# Designing an antibody Fv against a DUF2535 family protein

The target is a DUF2535 family protein from Bacillaceae, possibly just one domain of it. Its site is mostly helical, mixing hydrophobic, polar and positively charged side chains.

Target sequence: MLTKTIEFKSKYGRKVKISEVPVLKKDSPLYLRVNLRLHQFITKVMNHNEPKTIFSFREHLKRTTKWSEYEEIYQSEELKNNA

Starting heavy and light variable domains: VH: QVQLQQSDAELVKPGASVKISCKASGYTFTDDDYHWVKQKPEQGLEWIGYIDPYDGEIKYNEKFKGKATLTADKSSSTAYMQLNSLTSEDSAVYFCKMTPLGYWGQGTTLTVSS VL: DIVMTQSQKFMSTSLGNRVSVTCKASQNVNFLVAWFQQKPGQSPKTLIYSASSRYSGVPDRFTGSGSGTDFTLTINNVQSEDLAEYFCQQDGQYPYTFGGGTKLEIK

Modelled complex:
């Protein structure tokens, strides 16, 4: 599993990054749920008015969801990187 | 099956307060934000605000600050909206909605009448 | 506040036709737009998120497109059950705001 970083300007003009965003194929069983969670997180980051400029999507999922449903996405990425 | 069940319709007098409930079932309550939306006949939809029951984060539309108070009870998987100092302008159907999952409650009709 | 404008309040079509419901934002909202369907006497149902992504269970004849300020919900092969009002919403900047709605009638 590959991840990416997305970058945009918040409504306050700060350049912000969301890291560890999974790259999923449309036939992935978690495609819809992950994309909906990402949309929610982008909206919160868009409206964030604090100095922080880098946000982890992985950490967002761990903090706000039942992590066991999502952790496999990142286990494959970690194993791939260790090879 | 995911469901949002709202409390029954209310008929109240001006100046009163009401507390509308939104009970989530079939889903982990703290995994979504709970938004409240007002709909008046022949008018559009207005976003009131949301509460994130995971960390207690609340955002209000400035138009509804002081009018609406959002709370959540993790133990009952229920989000609440209290509306204060009611006037006829508050008569509407009020919906709760989960985000990101996108399920809507059935709506609670509030009638404020003399 | 960002104003979401649906210029067509009413639209009429026939079964099997294609119809497009438009929505214009007063400011750039990127792709942070959702579409909702509300049938008479019912609560809204979420159709589209992130401008073009369908929710689970939404027929593929519903498609969303656009980014920035101009957004479209297209309904292909219109069915009788599509008799409803359609709303757009931006959820990129607080306060979130809805379009005024487009009522679809089927002849």
């Amino acid at each position: 599993m590959l991840t990416k970083t997305i970058e945009f300007k918040s409504k306050y003009g700060r350049k912000v990054k969301i890291s560890e965003v999974p790259v999923l194929k449309k036939d992935s069983p978690l495609y819809l749920r992950v994309n909906l969670r990402l949309h929610q997180f982008i909206t919160k980051v868009m409206n964030h008015n604090e100095p922080k400029t880098i946000f982890s999507f992985r950490e967002h999922l761990k903090r706000t969801t039942k992590w066991s449903e999502y952790e496999e996405i990142y286990q494959s990425e970690e194993l791939k990187n260790n090879a | 099956q995911v469901q949002l069940q709202q409390s029954d319709a209310e008929l109240v007098k001006p100046g009163a307060s009401v507390k509308i409930s939104c009970k989530a079932s079939g889903y982990t309550f703290t995994d979504d934000d709970y938004h409240w939306v007002k709909q008046k006949p022949e008018q559009g939809l207005e976003w009131i605000g949301y509460i994130d029951p995971y960390d207690g984060e609340i955002k209000y539309n400035e138009k509804f600050k002081g009018k609406a108070t959002l709370t959540a009870d993790k133990s009952s998987s229920t989000a609440y909206m209290q509306l204060n100092s009611l006037t006829s302008e508050d008569s509407a159907v009020y919906f709760c909605k989960m985000t990101p999952l996108g399920y809507w409650g059935q709506g609670t009709t509030l009638t404020v009448s003399s | 506040d960002i104003v979401m404008t649906q210029s067509q309040k009413f639209m009429s079509t026939s079964l099997g036709n294609r119809v497009s419901v438009t929505c214009k934002a007063s400011q750039n909202v990127n792709f942070l737009v959702a579409w909702f369907q509300q049938k008479p006497g019912q609560s809204p149902k979420t159709l589209i998120y992130s401008a073009s992504s369908r929710y689970s269970g939404v027929p593929d004849r519903f498609t969303g497109s656009g980014s920035g300020t101009d957004f479209t919900l297209t309904i292909n092969n219109v069915q009788s059950e599509d008799l409803a009002e359609y709303f757009c919403q931006q959820d990129g900047q607080y306060p979130y705001t809805f379009g005024g709605g487009t009522k679809l009638e089927i002849k």

Numbering runs sequentially along each chain. All structures and binding changes here are computed, not measured. Each trial is compared with the parent, the best design so far.

## 1. Heavy-chain Thr30

Does p.Thr30Ser send predicted binding up, down, or leave it flat?

Flat. Threonine and serine alike only graze target Thr64, so this CDR-H1 methyl group seems dispensable. The parent stays.

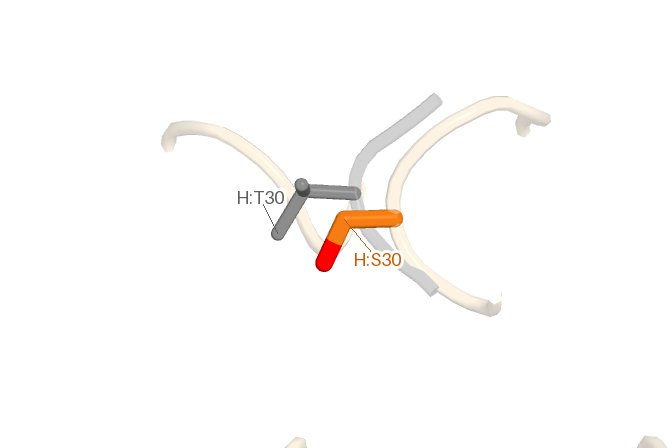
Heavy-chain p.Thr30Ser, with the old side chain gray and the new orange; target residues, blue in the close-ups, are too distant to draw here. Throughout, dashed lines are the polar contacts of just the one model drawn; only those that persist from model to model count as bonds in the text.

## 2. Light-chain Leu32

Does p.Leu32Lys reduce predicted affinity?

Yes, sharply, and the parent stays. This CDR-L1 leucine rests against target His39 and Ile42. The variant cannot be placed reliably, perhaps because a charge is costly in that hydrophobic contact.

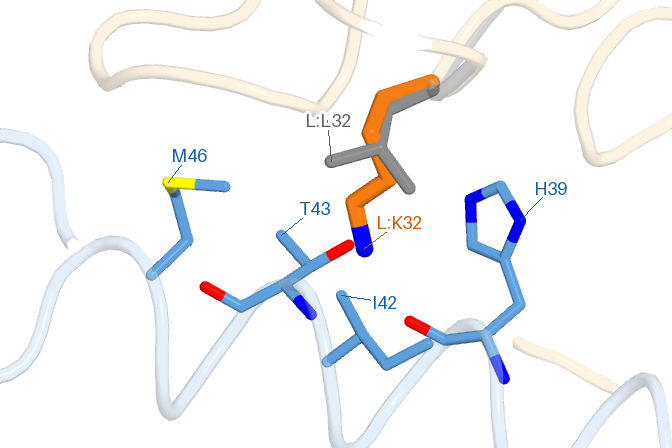
Light-chain p.Leu32Lys, overlaid on the parent's pose, with target His39, Ile42, Thr43 and Met46.

## 3. Heavy-chain Asp32

Can you tell whether p.Asp32Gln improves modelled affinity?

It lowers it, so aspartate remains. Its salt bridge from CDR-H1 to target Arg37 disappears, and neutral glutamine finds no stable partner. The charge probably matters.

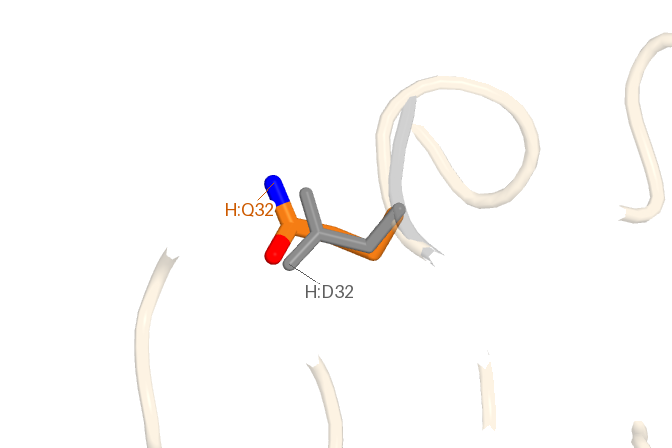
Heavy-chain p.Asp32Gln, with the parent overlaid on the variant's pose and no target residue near enough to draw.

## 4. Light-chain Asp91

In your opinion, does p.Asp91Glu push predicted affinity up or down?

Down, and it is dropped. This CDR-L3 residue keeps its hydrogen bond to target His39 but loses its packing there and its backbone bond to target Thr43. Light-chain Leu32 shifts from target His39 to Met46, and light-chain Gly92 loses its bond to target Asn47, although heavy-chain Asp31 gains one to the target Lys66 backbone. The longer acid apparently unsettles a close fit.

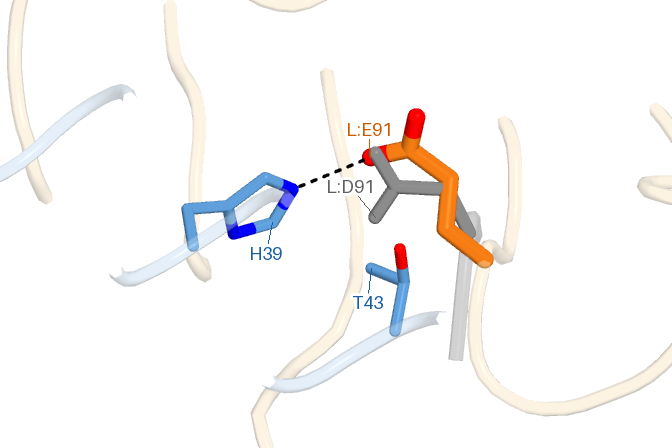
Light-chain p.Asp91Glu with target His39 and Thr43.

## 5. Heavy-chain Pro100

Is p.Pro100Trp a predicted upgrade or downgrade?

A downgrade, so proline stays in CDR-H3, packed against target Leu36, Arg37 and Gln40. Tryptophan trades target Gln40 for Arg33, while heavy-chain Thr99 picks up packing on that glutamine. The contacts leave the drop unexplained, though proline's compact rigidity may help.

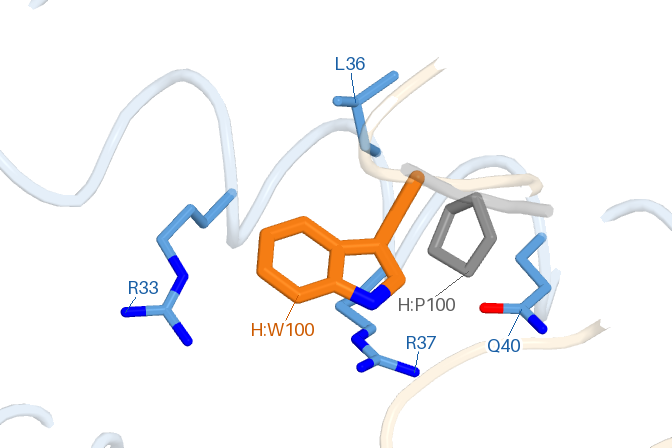
Heavy-chain p.Pro100Trp with target Arg33, Leu36, Arg37 and Gln40.

## 6. Light-chain Arg54

What is the expected outcome of p.Arg54Ser?

Probably unchanged binding, and the parent stays. Either residue merely brushes target Leu32, suggesting that this CDR-L2 side chain contributes little.

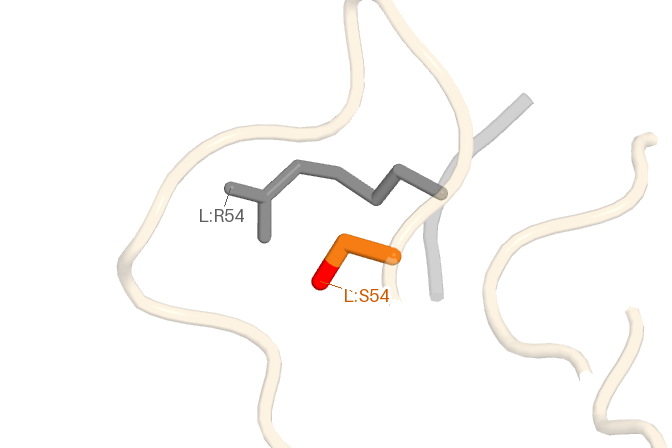
Light-chain p.Arg54Ser, with no target residue near enough to draw.

## 7. Light-chain Gly92

Up, down, or flat: where does p.Gly92Val take predicted binding?

Down, so glycine remains in CDR-L3. Valine preserves the backbone hydrogen bond to target Asn47 and adds packing on target Met46. Light-chain Asp91 also gains packing on target Thr43, and heavy-chain Asp31 bonds to the target Lys66 backbone. These gains do not account for the decline.

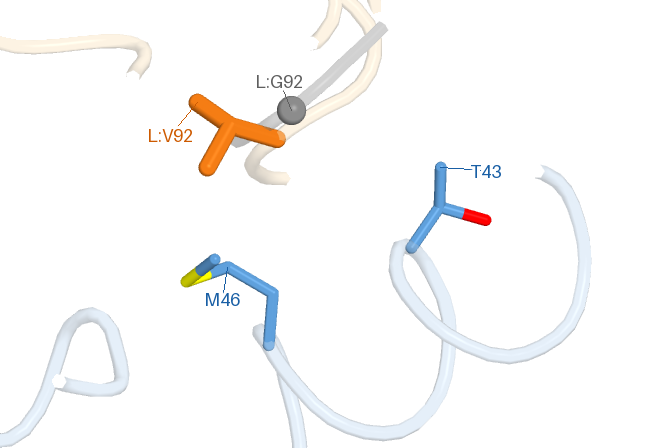
Light-chain p.Gly92Val with target Thr43 and Met46.

## 8. Light-chain Gly92

Does p.Gly92Gln reduce modelled affinity?

Yes, it seems to, and it is dropped. Glutamine likewise keeps the bond to target Asn47 and reaches target Met46. Since hydrophobic and polar replacements both fall short, the loop may need glycine's small size or backbone freedom.

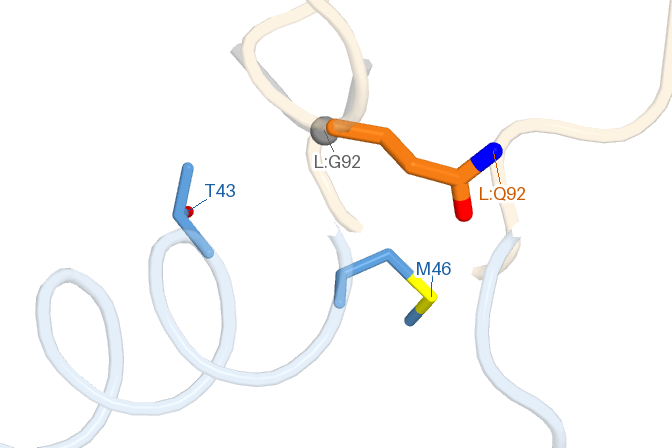
Light-chain p.Gly92Gln with target Thr43 and Met46.

## 9. Light-chain Tyr49

Would you expect p.Tyr49Asp to improve affinity?

No, predicted affinity falls steeply, and the parent stays. This framework tyrosine covers target Leu32, Asn35 and Leu36. With aspartate no dependable pose emerges, plausibly because a short, charged group cannot replace a ring against leucines.

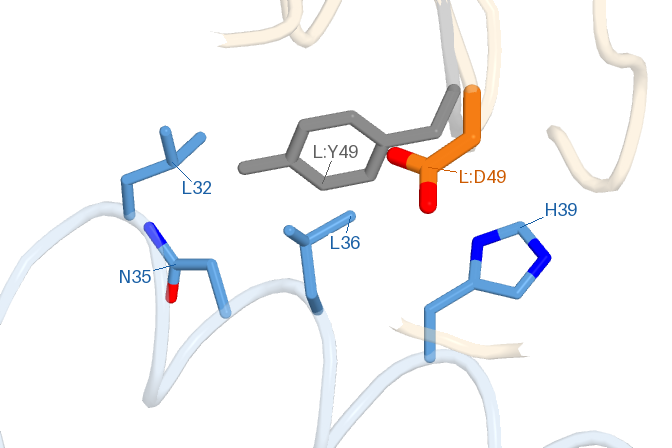
Light-chain p.Tyr49Asp, overlaid on the parent's pose, with target Leu32, Asn35, Leu36 and His39.

## 10. Light-chain Tyr94

Which way does p.Tyr94Val push computed affinity?

Neither way, it seems, so tyrosine stays. Valine retains this CDR-L3 position's backbone hydrogen bonds to target Lys11 and Asn47, and its packing on the latter, so the ring appears optional. Nearby, light-chain Asp91 gains packing on target Thr43 and light-chain Tyr96 bonds to target Asn47, without net benefit.

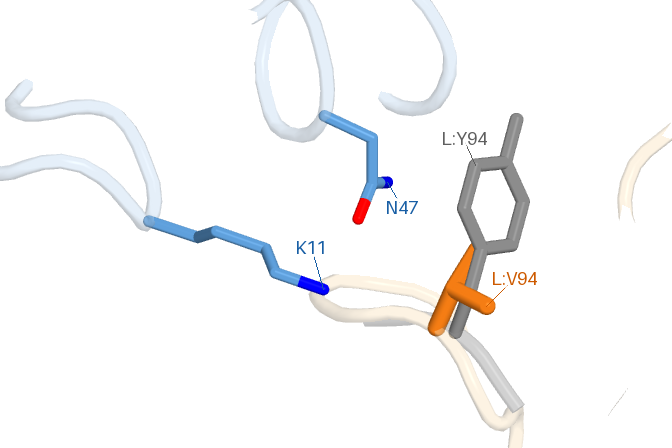
Light-chain p.Tyr94Val with target Lys11 and Asn47.

## 11. Light-chain Leu32

For predicted binding, is p.Leu32Phe an upgrade or a downgrade?

A downgrade, and leucine remains. Phenylalanine still contacts target His39 and Ile42, but neighboring light-chain Phe31 loses its hold on that isoleucine. Taken with the lysine result, this suggests the spot wants a hydrophobe of moderate size.

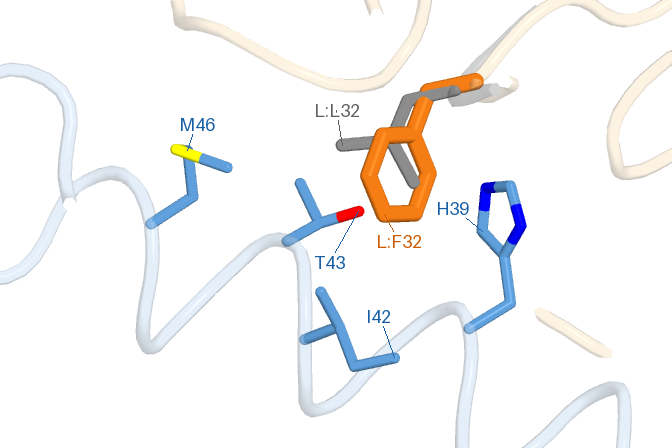
Light-chain p.Leu32Phe with target His39, Ile42, Thr43 and Met46.

## 12. Heavy-chain Asp31

What outcome is expected from p.Asp31Glu?

Probably improved binding, and this variant becomes the parent. The CDR-H1 backbone bond to target Arg37 persists, while glutamate adds packing on target Thr65 and a hydrogen bond to the target Lys66 backbone. Its extra methylene likely brings that loop within easier reach.

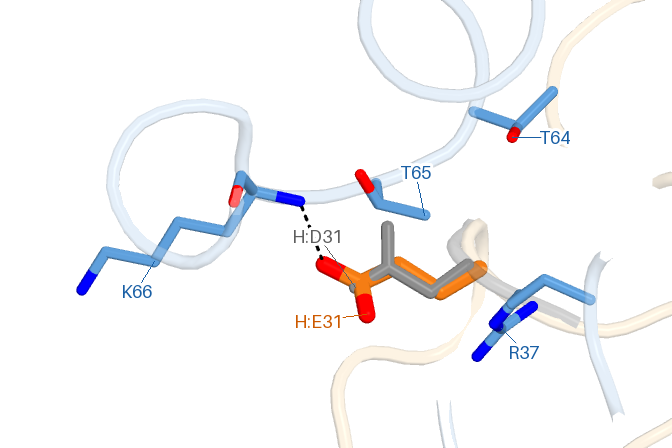
Heavy-chain p.Asp31Glu with target Arg37, Thr64, Thr65 and Lys66.

## 13. Light-chain Ser56

With p.Ser56Asp, is predicted binding up, down, or flat?

Flat, so the substitution is not kept. Serine in CDR-L2 skims target Leu32, whereas aspartate packs against it. Heavy-chain Glu31 gains a salt bridge to target Arg37, but heavy-chain Thr99 loses its backbone bond to target Gln40. These shifts may cancel.

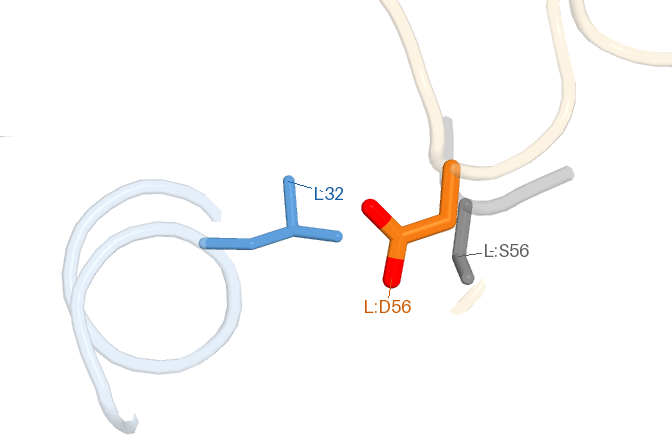
Light-chain p.Ser56Asp with target Leu32.

## 14. Heavy-chain Asp33

Does p.Asp33Glu reduce predicted affinity?

No, affinity seems to increase, and this variant becomes the parent. Glutamate keeps this CDR-H1 position's hydrogen bond to target Gln40 and salt bridge to target Lys44, and now also packs against the glutamine. Heavy-chain Glu31 gains a salt bridge to target Arg37. Extra length probably tightens the fit while preserving the charge pairing.

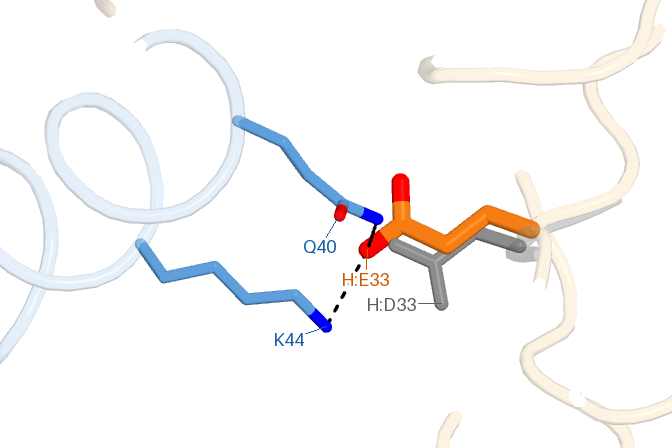
Heavy-chain p.Asp33Glu with target Gln40 and Lys44.

## 15. Heavy-chain Tyr54

Can you say whether p.Tyr54Ile improves modelled affinity?

It does, and the substitution is kept. In the parent, this CDR-H2 tyrosine packs on target Arg63 and hydrogen-bonds to its backbone. Isoleucine gives up both and settles against target Thr64. A compact hydrophobe may fit better here, though the contacts alone do not explain the gain.

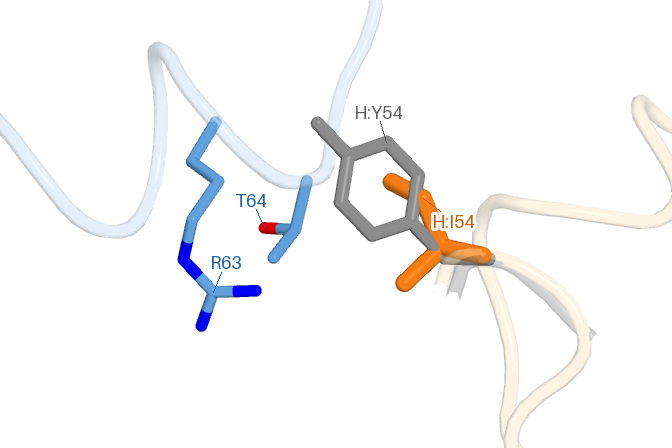
Heavy-chain p.Tyr54Ile with target Arg63 and Thr64.

## What this target wants

The best design carries heavy-chain p.Asp31Glu/p.Asp33Glu/p.Tyr54Ile. Its interface is confidently modelled, and it is predicted to bind far better than the starting design.

Final sequence: VH: QVQLQQSDAELVKPGASVKISCKASGYTFTEDEYHWVKQKPEQGLEWIGYIDPIDGEIKYNEKFKGKATLTADKSSSTAYMQLNSLTSEDSAVYFCKMTPLGYWGQGTTLTVSS VL: DIVMTQSQKFMSTSLGNRVSVTCKASQNVNFLVAWFQQKPGQSPKTLIYSASSRYSGVPDRFTGSGSGTDFTLTINNVQSEDLAEYFCQQDGQYPYTFGGGTKLEIK

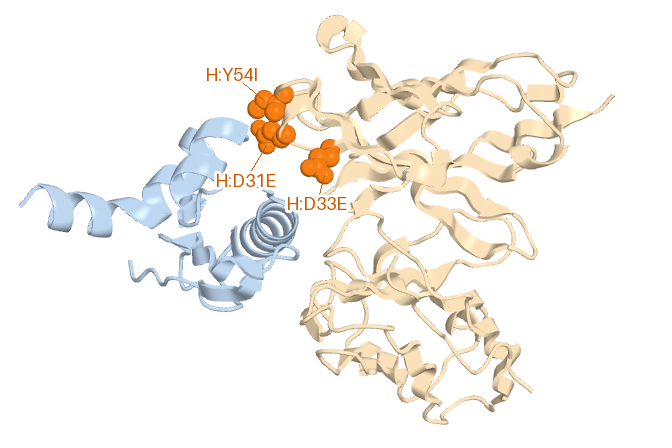
The final complex, with the target pale blue, the binder pale orange and the substituted side chains as orange spheres.

On the heavy chain, the predictions favor acids facing the target's positive charges: Glu31 and Asp32 for target Arg37, and Glu33, alongside the untested Asp52 and Glu57, for target Lys44. Glutamate outperforms aspartate at heavy-chain 31 and 33, although the former lies near the like-charged target Glu69. Heavy-chain Ile54 suits target Thr64, and heavy-chain Pro100 suits the patch around target Leu36.

On the light chain, they favor aromatic Tyr49 over the target's leucines, medium-sized Leu32 against target His39 and Ile42, short Asp91 beside target His39 and Thr43, and Gly92 for its bond to target Asn47. Heavy-chain 30 and light-chain 54, 56 and 94 tolerate the substitutions tried.

Above all, the predictions argue against charges at light-chain 32 and 49. They also disfavor neutralizing heavy-chain Asp32 and adding bulk at heavy-chain 100 or light-chain 32, 91 and 92, even when it brings new contacts.